The target was an adenine methyltransferase from a Candidatus Pacearchaeota archaeon, possibly just one domain of it: MKSSHVGFKSLRQDWKTPKEFLKKLEKEFGKLFDPYPSKNYTNGGNLNGLECDWKKRNFVNPPYTSKEQDLWIKKGFEEWKKGKLVIFLIPARTDTKRFHDYILPLHKRGHCDIRFIKGRLKFSDHKNPAPFPSMVCILKPIKKVKVKK

The starting design was an 85-residue minibinder: DDDDEEEAAAAGSGKGWISYYDLENILVKRILAAGATEITYELVRDYYLQLVEEFGIQQSDEEKEAAVRQMKIAAAARLREKQAQ

This is the structural model for those sequences.
Amino acid sequence: MKSSHVGFKSLRQDWKTPKEFLKKLEKEFGKLFDPYPSKNYTNGGNLNGLECDWKKRNFVNPPYTSKEQDLWIKKGFEEWKKGKLVIFLIPARTDTKRFHDYILPLHKRGHCDIRFIKGRLKFSDHKNPAPFPSMVCILKPIKKVKVKK
Amino acid sequence: DDDDEEEAAAAGSGKGWISYYDLENILVKRILAAGATEITYELVRDYYLQLVEEFGIQQSDEEKEAAVRQMKIAAAARLREKQAQ
Repeated sequence: MKSSHVGFKSLRQDWKTPKEFLKKLEKEFGKLFDPYPSKNYTNGGNLNGLECDWKKRNFVNPPYTSKEQDLWIKKGFEEWKKGKLVIFLIPARTDTKRFHDYILPLHKRGHCDIRFIKGRLKFSDHKNPAPFPSMVCILKPIKKVKVKK
Repeated sequence: DDDDEEEAAAAGSGKGWISYYDLENILVKRILAAGATEITYELVRDYYLQLVEEFGIQQSDEEKEAAVRQMKIAAAARLREKQAQ
């Protein structure tokens, strides 16, 4: 017999954002573009969130494998450098290279607000609250200035 | 609140734009290389004004002061990291 819970913990990659959570963010920040929507249009359509330009304001709840989180945080950093708002909902894994390479330095420099979610978030496509703590990382729009040739 | 004119101006002239992130990195690198042991507003402003001259940055005086305040945060964070090593 296979472990009944090992498959859920190790195989479930997508954690669908609760609608009320997203509504609160959008009340605060305005309408948010989701480059990895729960409808999986990045799985076979012409739009791939890792390969396209994002919008002015973005919300990213990526797949939670280590590899996918690294890819999406790197992409979000590149979009943020273009002056965009980028908000991540990700597990609060403060011991990871992605946290220490991107999130923590930007936080210390005043560019990233970190909101640690109290308790365990109930994701809308899962029966039980998440088996991991969550954080919201808000990469605030960086200004650009015009320069002479 | 008309962002279209600003984007059109950026697209239609000169080299274009530099981000505060890139300016911040240059500024902080120079301040630390000079051996600063303390980050003051005046120190950051003096280095930022050098960048304004070097890049031909087009800003109002209020925008310059806001940039200095933001870059002071980054410079202070970087100095604290260096001193903790």

The site had two parts. The target's Lys143 to Lys148, a short strand and its flanking loops, formed backbone hydrogen bonds with the binder. Nearby, the binder's second and fourth helices met a patch comprising the target's helical Phe77, Trp80, Lys81, Lys108 and Arg109, plus His111 and Ile142 in loops.

Every structure and outcome here reflects a computer model's view of the interface, not a lab measurement. Each round started from the best design so far, called the template.

## Round 1: Gly16

The first substitution was glycine 16 to arginine, in a binder loop whose backbone hydrogen-bonded to the target's Val147. In terms of predicted binding, it left the binder on par with the template.

Arginine kept that bond and added no steady contact of its own, so the backbone was probably what mattered here. Glycine stayed.

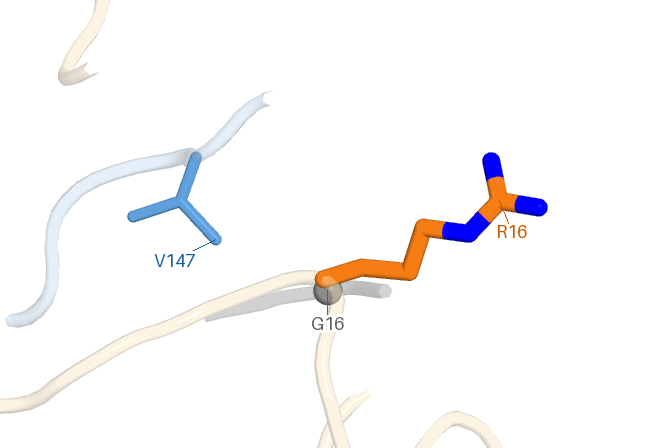
Glycine 16 to arginine beside the target's Val147, with the old residue in gray, the new one in orange and the target's in blue. Throughout, dashed lines are the polar contacts of just the one model drawn; the text goes by what most predictions agree on, which may be fewer bonds.

## Round 2: Tyr21 and Glu24

Tyrosine 21 to tryptophan came with glutamate 24 to histidine, both in the binder's second helix. The tyrosine had rested against the target's Phe77, Trp80, Lys81, Arg109 and Ile142, while the glutamate had formed a salt bridge with Arg109 and a hydrogen bond with His111. With both substitutions, this binder was predicted to grip the target worse.

Tryptophan traded the target's Arg109 for Leu106, and histidine found no steady partner. Losing the glutamate's interactions was a plausible cost, though this round could not separate the changes.

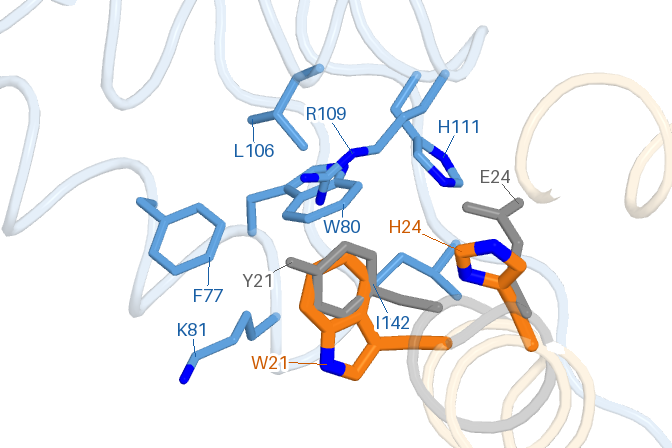
Tyrosine 21 to tryptophan and glutamate 24 to histidine, near the target's Trp80, Leu106, Arg109 and His111.

## Round 3: Gln59

Glutamine 59 to methionine altered a binder loop residue that had leaned on the target's Val145. With it, the modelled binder held the target less firmly.

Methionine only grazed that valine, and the binder's neighboring Gln58 stopped resting against the target's Lys146. The more hydrophobic side chain apparently fitted this loop less well.

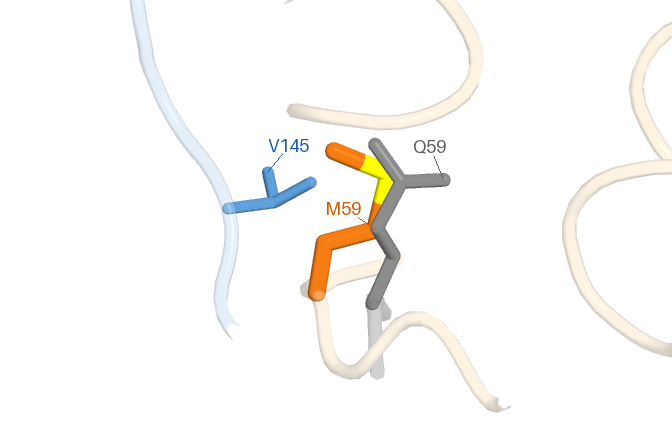
Glutamine 59 to methionine, next to the target's Val145.

## Round 4: Leu23

Leucine 23 to phenylalanine enlarged a second-helix residue that had only brushed the target's Val145. The substitution seemed to diminish predicted affinity.

Phenylalanine made no lasting target contact, the binder shifted, and its Glu24 and Asn25 lost their polar links to the target's Arg109. The ring may have disturbed how the helix sat within the binder.

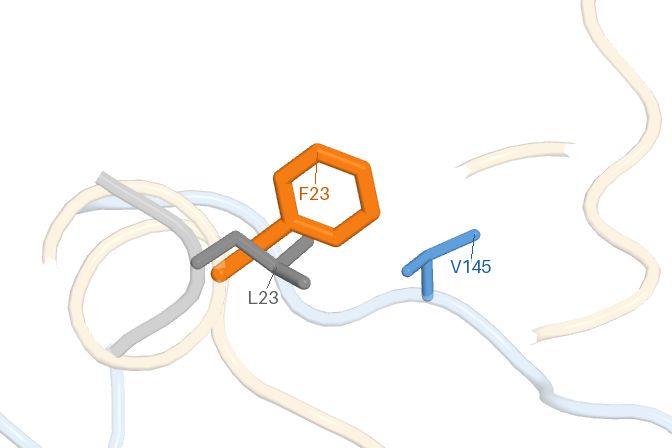
Leucine 23 to phenylalanine, shown with the target's Val145.

## Round 5: Tyr21 and Glu24

Tyrosine 21 to histidine was paired with glutamate 24 to glycine. The old residues had covered the target's patch around Trp80 and its Arg109 and His111 pair, respectively. For binding, the computed result was far inferior to the template.

Histidine reached only the target's Trp80 and Ile142, and glycine had no steady contact. A smaller ring, a missing carboxylate and glycine's tendency to loosen helices could all have contributed.

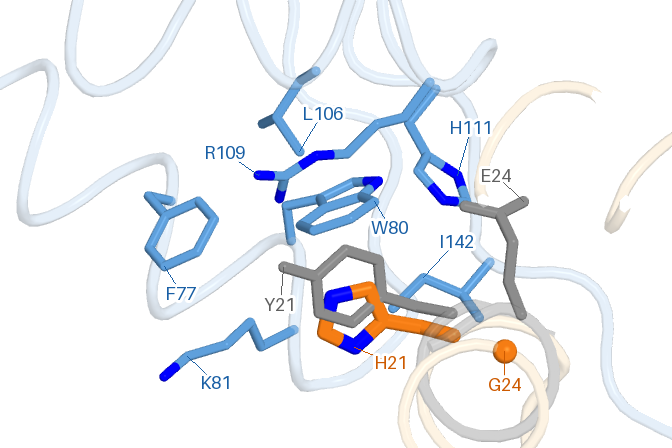
Tyrosine 21 to histidine and glutamate 24 to glycine, near the target's Trp80, Arg109, His111 and Ile142.

## Round 6: Tyr21

Tyrosine 21 to tryptophan was made alone, still on the starting design, replacing the ring that lay against the target's Phe77, Trp80 and Lys81. This binder was expected to grip the target better, and it became the template.

Tryptophan kept those partners and reached the target's Leu106 and His111. Its broader ring probably filled the patch more fully, although in this model the binder's Glu24 and Asn25 lost their links to the target's Arg109. The result also pointed to histidine 24 as the liability in round 2.

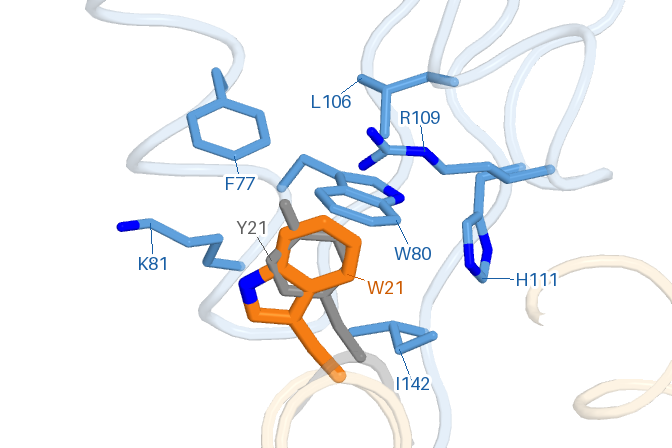
Tyrosine 21 to tryptophan among the target's Phe77, Trp80, Lys81, Leu106 and His111.

## Round 7: Tyr20 and Gln58

This round combined tyrosine 20 to leucine, in the second helix, with glutamine 58 to glutamate, in a loop. The tyrosine had touched the target's Ile142, Lys143 and Val145, and the glutamine its Lys146 and Lys148. With the pair, the binder held the target more firmly in the prediction, and both were carried forward.

Both positions kept their backbone hydrogen bonds, and the binder's Trp17 gained contact with the target's Val145 and Lys146. Leucine may have let the strands settle together, and glutamate may have suited the nearby lysines, but neither was tested alone.

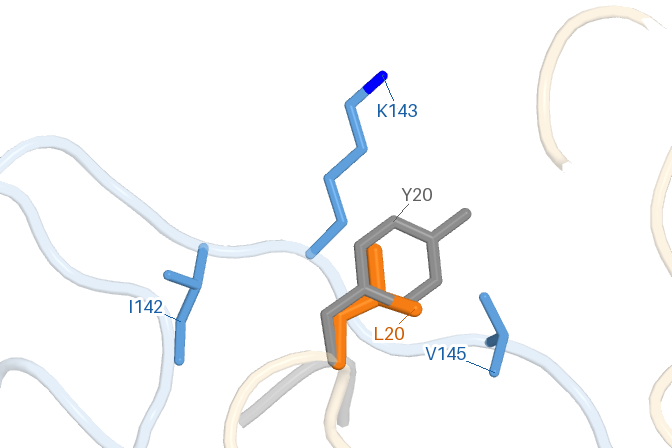
Tyrosine 20 to leucine, alongside the target's Ile142, Lys143 and Val145.

## Round 8: Ile18 and Ala76

Isoleucine 18 to valine, in the binder's strand, came with alanine 76 to lysine, in its fourth helix. The isoleucine had touched the target's Val147 and made a backbone hydrogen bond with Val145, while the alanine had no steady partner. Together they seemed to leave predicted affinity intact.

Valine preserved both interactions and lysine stayed off the target, which likely explained the tie. Neither was kept.

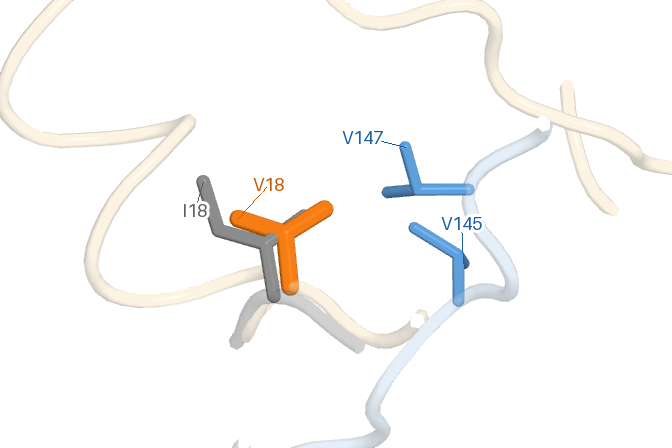
Isoleucine 18 to valine, facing the target's Val145 and Val147.

## Round 9: Trp17

Tryptophan 17 to glutamate changed a strand residue that had lain across the target's Lys144, Val145 and Lys146. In terms of modelled binding, the result was level with the template, which stayed.

Glutamate still touched the target's Lys144 and Val145. Attraction to this lysine-rich stretch may have offset the lost ring, or the ring may have contributed little.

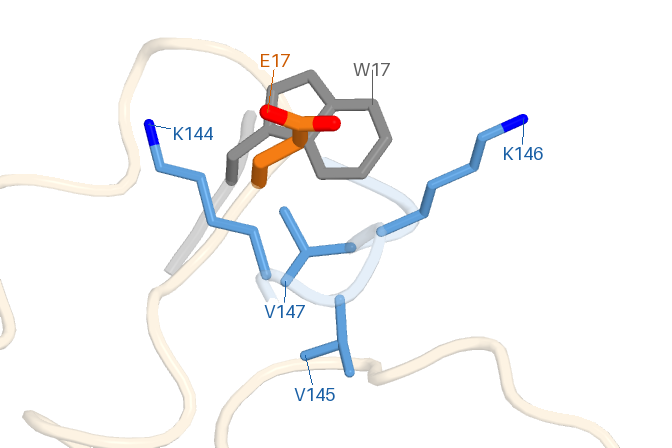
Tryptophan 17 to glutamate, along the target's Lys144 to Val147.

## Round 10: Leu20

Leucine 20 to glutamate replaced a side chain that had nestled against the target's Lys143 and Val145. With it, this binder was predicted to grip the target worse.

Glutamate kept those contacts and added the target's Ile142, but the binder's Trp17 let go of the target's Val145 and Lys146. Placing a charge against hydrophobic residues probably carried a cost in shed water.

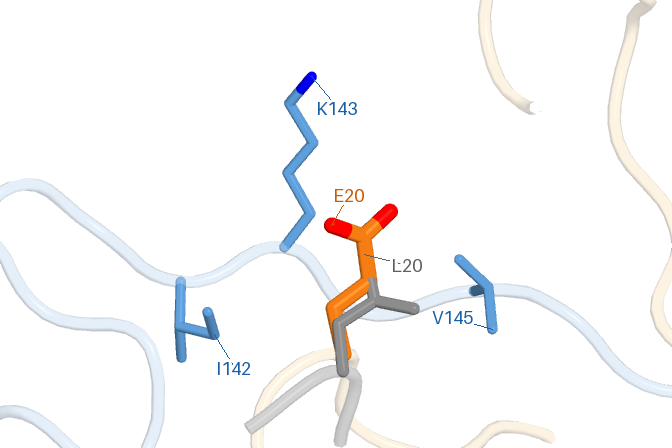
Leucine 20 to glutamate, by the target's Ile142, Lys143 and Val145.

## Round 11: Ile18

Isoleucine 18 to valine was now made by itself, trimming the side chain that met the target's Val147. The modelled binder held the target about as firmly, and isoleucine stayed.

That contact and the backbone bond to the target's Val145 survived. Both residues are beta-branched and suit strands, so the extra carbon appeared dispensable.

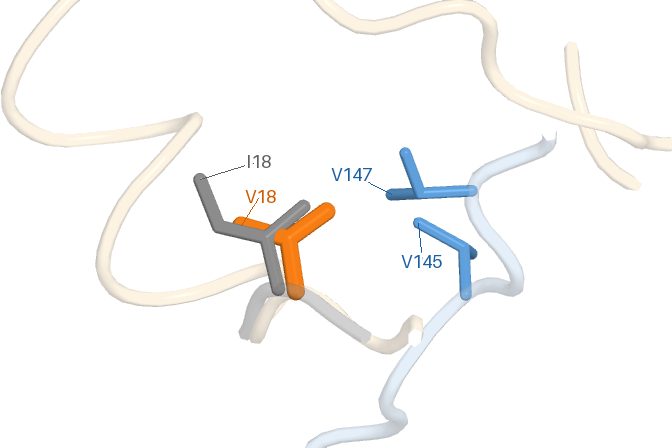
Isoleucine 18 to valine, with the target's Val145 and Val147.

## Round 12: Leu20 and Asn25

Leucine 20 to tyrosine, a reversion, accompanied asparagine 25 to aspartate in the same helix. The leucine had touched the target's Lys143 and Val145, and in this template the asparagine again hydrogen-bonded to the target's Arg109. The pair seemed to diminish predicted affinity sharply.

Tyrosine resumed its original contacts, while aspartate made no steady one, despite the nearby arginine. An opposite charge evidently did not guarantee a salt bridge, though either substitution could have contributed to the drop.

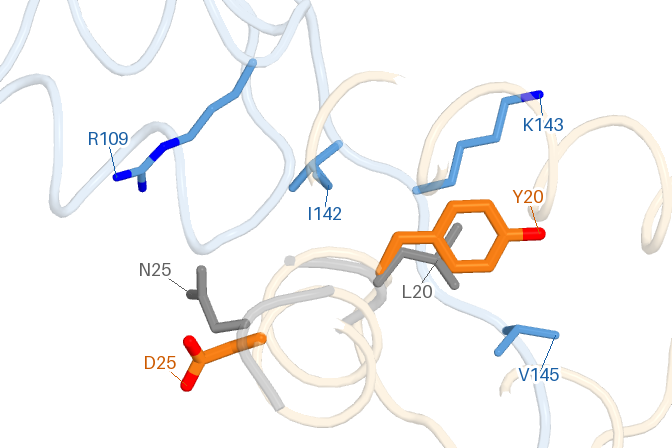
Leucine 20 to tyrosine and asparagine 25 to aspartate, with the target's Arg109, Ile142, Lys143 and Val145.

## Round 13: Trp21 and Ala77

Tryptophan 21 to valine came with alanine 77 to glutamine. The tryptophan had spanned the target's patch around Trp80, and the alanine, in the fourth helix, had met the target's Lys108 and Arg109. In terms of expected binding, this made the binder far inferior to the template.

Glutamine kept alanine's partners, but valine reached only the target's Trp80 and Ile142. Losing the large ring was the likelier cause, although it was not isolated.

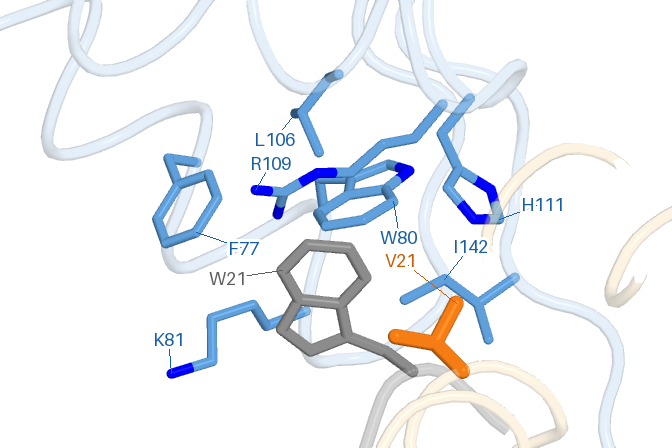
Tryptophan 21 to valine, amid the target's Phe77, Trp80, Lys81, Leu106 and Ile142.

## Round 14: Ala74

Alanine 74 to tryptophan changed a fourth-helix residue that had sat against the target's Arg109. With it, this binder gripped the target far worse in the model.

Tryptophan still touched that arginine, but the binder's Glu24 no longer rested on the target's His111, and the binder's Trp17 lost some of its strand contacts. The bulk may have kept the binder from seating closely.

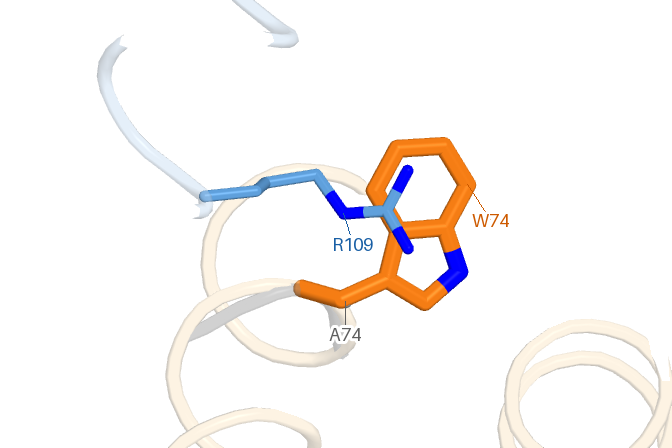
Alanine 74 to tryptophan at the target's Arg109, with the old binder overlaid on the new pose.

## Round 15: Glu24

Glutamate 24 to tryptophan replaced a residue that, in this template, formed a salt bridge with the target's Arg109 and hydrogen-bonded to its His111. The binder was computed to hold the target much less firmly.

Tryptophan lay against the arginine but made neither polar interaction, and the binder's Asn25 lost its hydrogen bond too. Surface contact apparently could not replace the carboxylate.

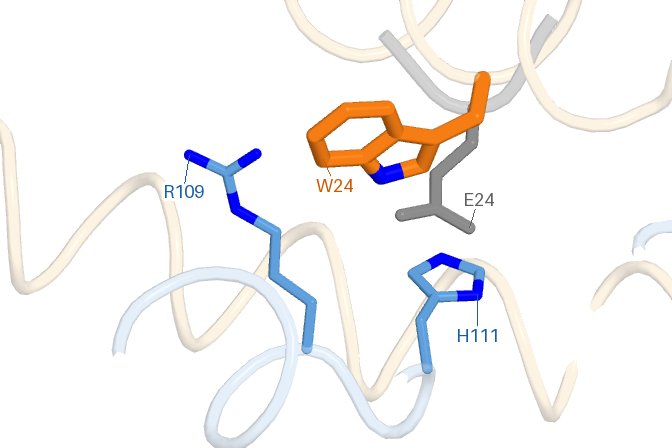
Glutamate 24 to tryptophan, opposite the target's Arg109 and His111.

## Round 16: Glu24

Glutamate 24 to aspartate kept the charge that had engaged the target's Arg109 and His111, on a side chain one carbon shorter. This seemed to diminish predicted affinity greatly.

Aspartate made no salt bridge and only skimmed the histidine, and the binder's Asn25 again lost its hydrogen bond. The position probably needed reach as well as charge.

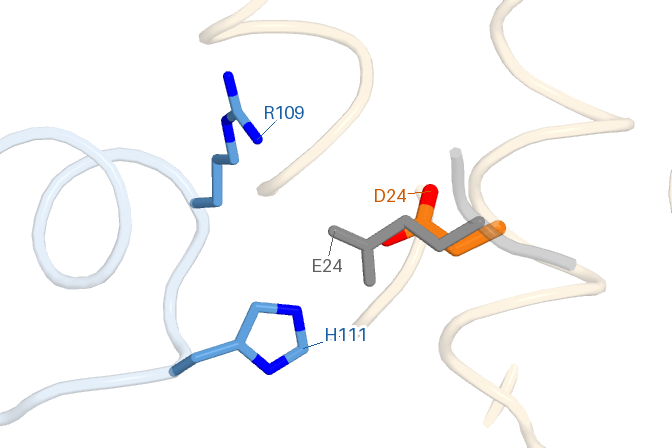
Glutamate 24 to aspartate, near the target's Arg109 and His111.

## The resulting design

The best design came from round 7 and was predicted to bind far better than the start, with a confidently modelled interface. It carried tyrosine 20 to leucine, tyrosine 21 to tryptophan and glutamine 58 to glutamate.

Its sequence was: DDDDEEEAAAAGSGKGWISLWDLENILVKRILAAGATEITYELVRDYYLQLVEEFGIEQSDEEKEAAVRQMKIAAAARLREKQAQ

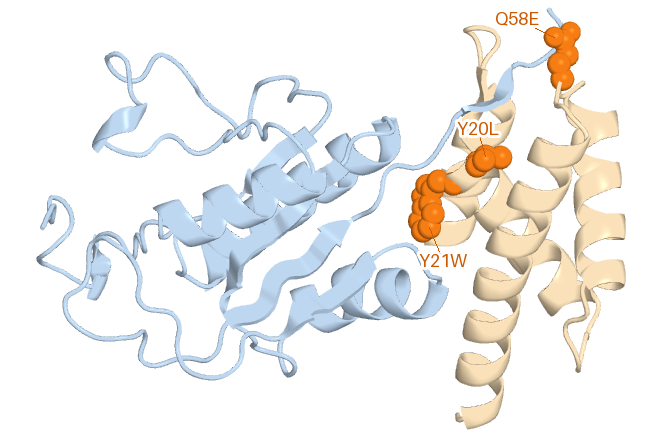
The whole final complex, with the target in pale blue, the binder in pale orange and the substituted side chains as orange spheres.

On the helical side of the site, the predictions favored a large aromatic at binder position 21, ideally tryptophan, against the target's Phe77, Trp80 and Leu106. They also favored glutamate at 24, long enough to engage the target's Arg109 and His111. Beside that arginine, they preferred a small residue at binder position 74 and, less certainly, asparagine at 25.

Along the target's strand, the favored design made backbone hydrogen bonds through binder positions 16, 18, 20, 56 and 58. Positions 16 to 18 tolerated the substitutions tried, and leucine at 20 with glutamate at 58 did best as a pair. The predictions argued against replacing Glu24, even with aspartate, adding bulk at 23 or 74, placing a negative charge at 20 or methionine at 59, and probably against shrinking the side chain at 21.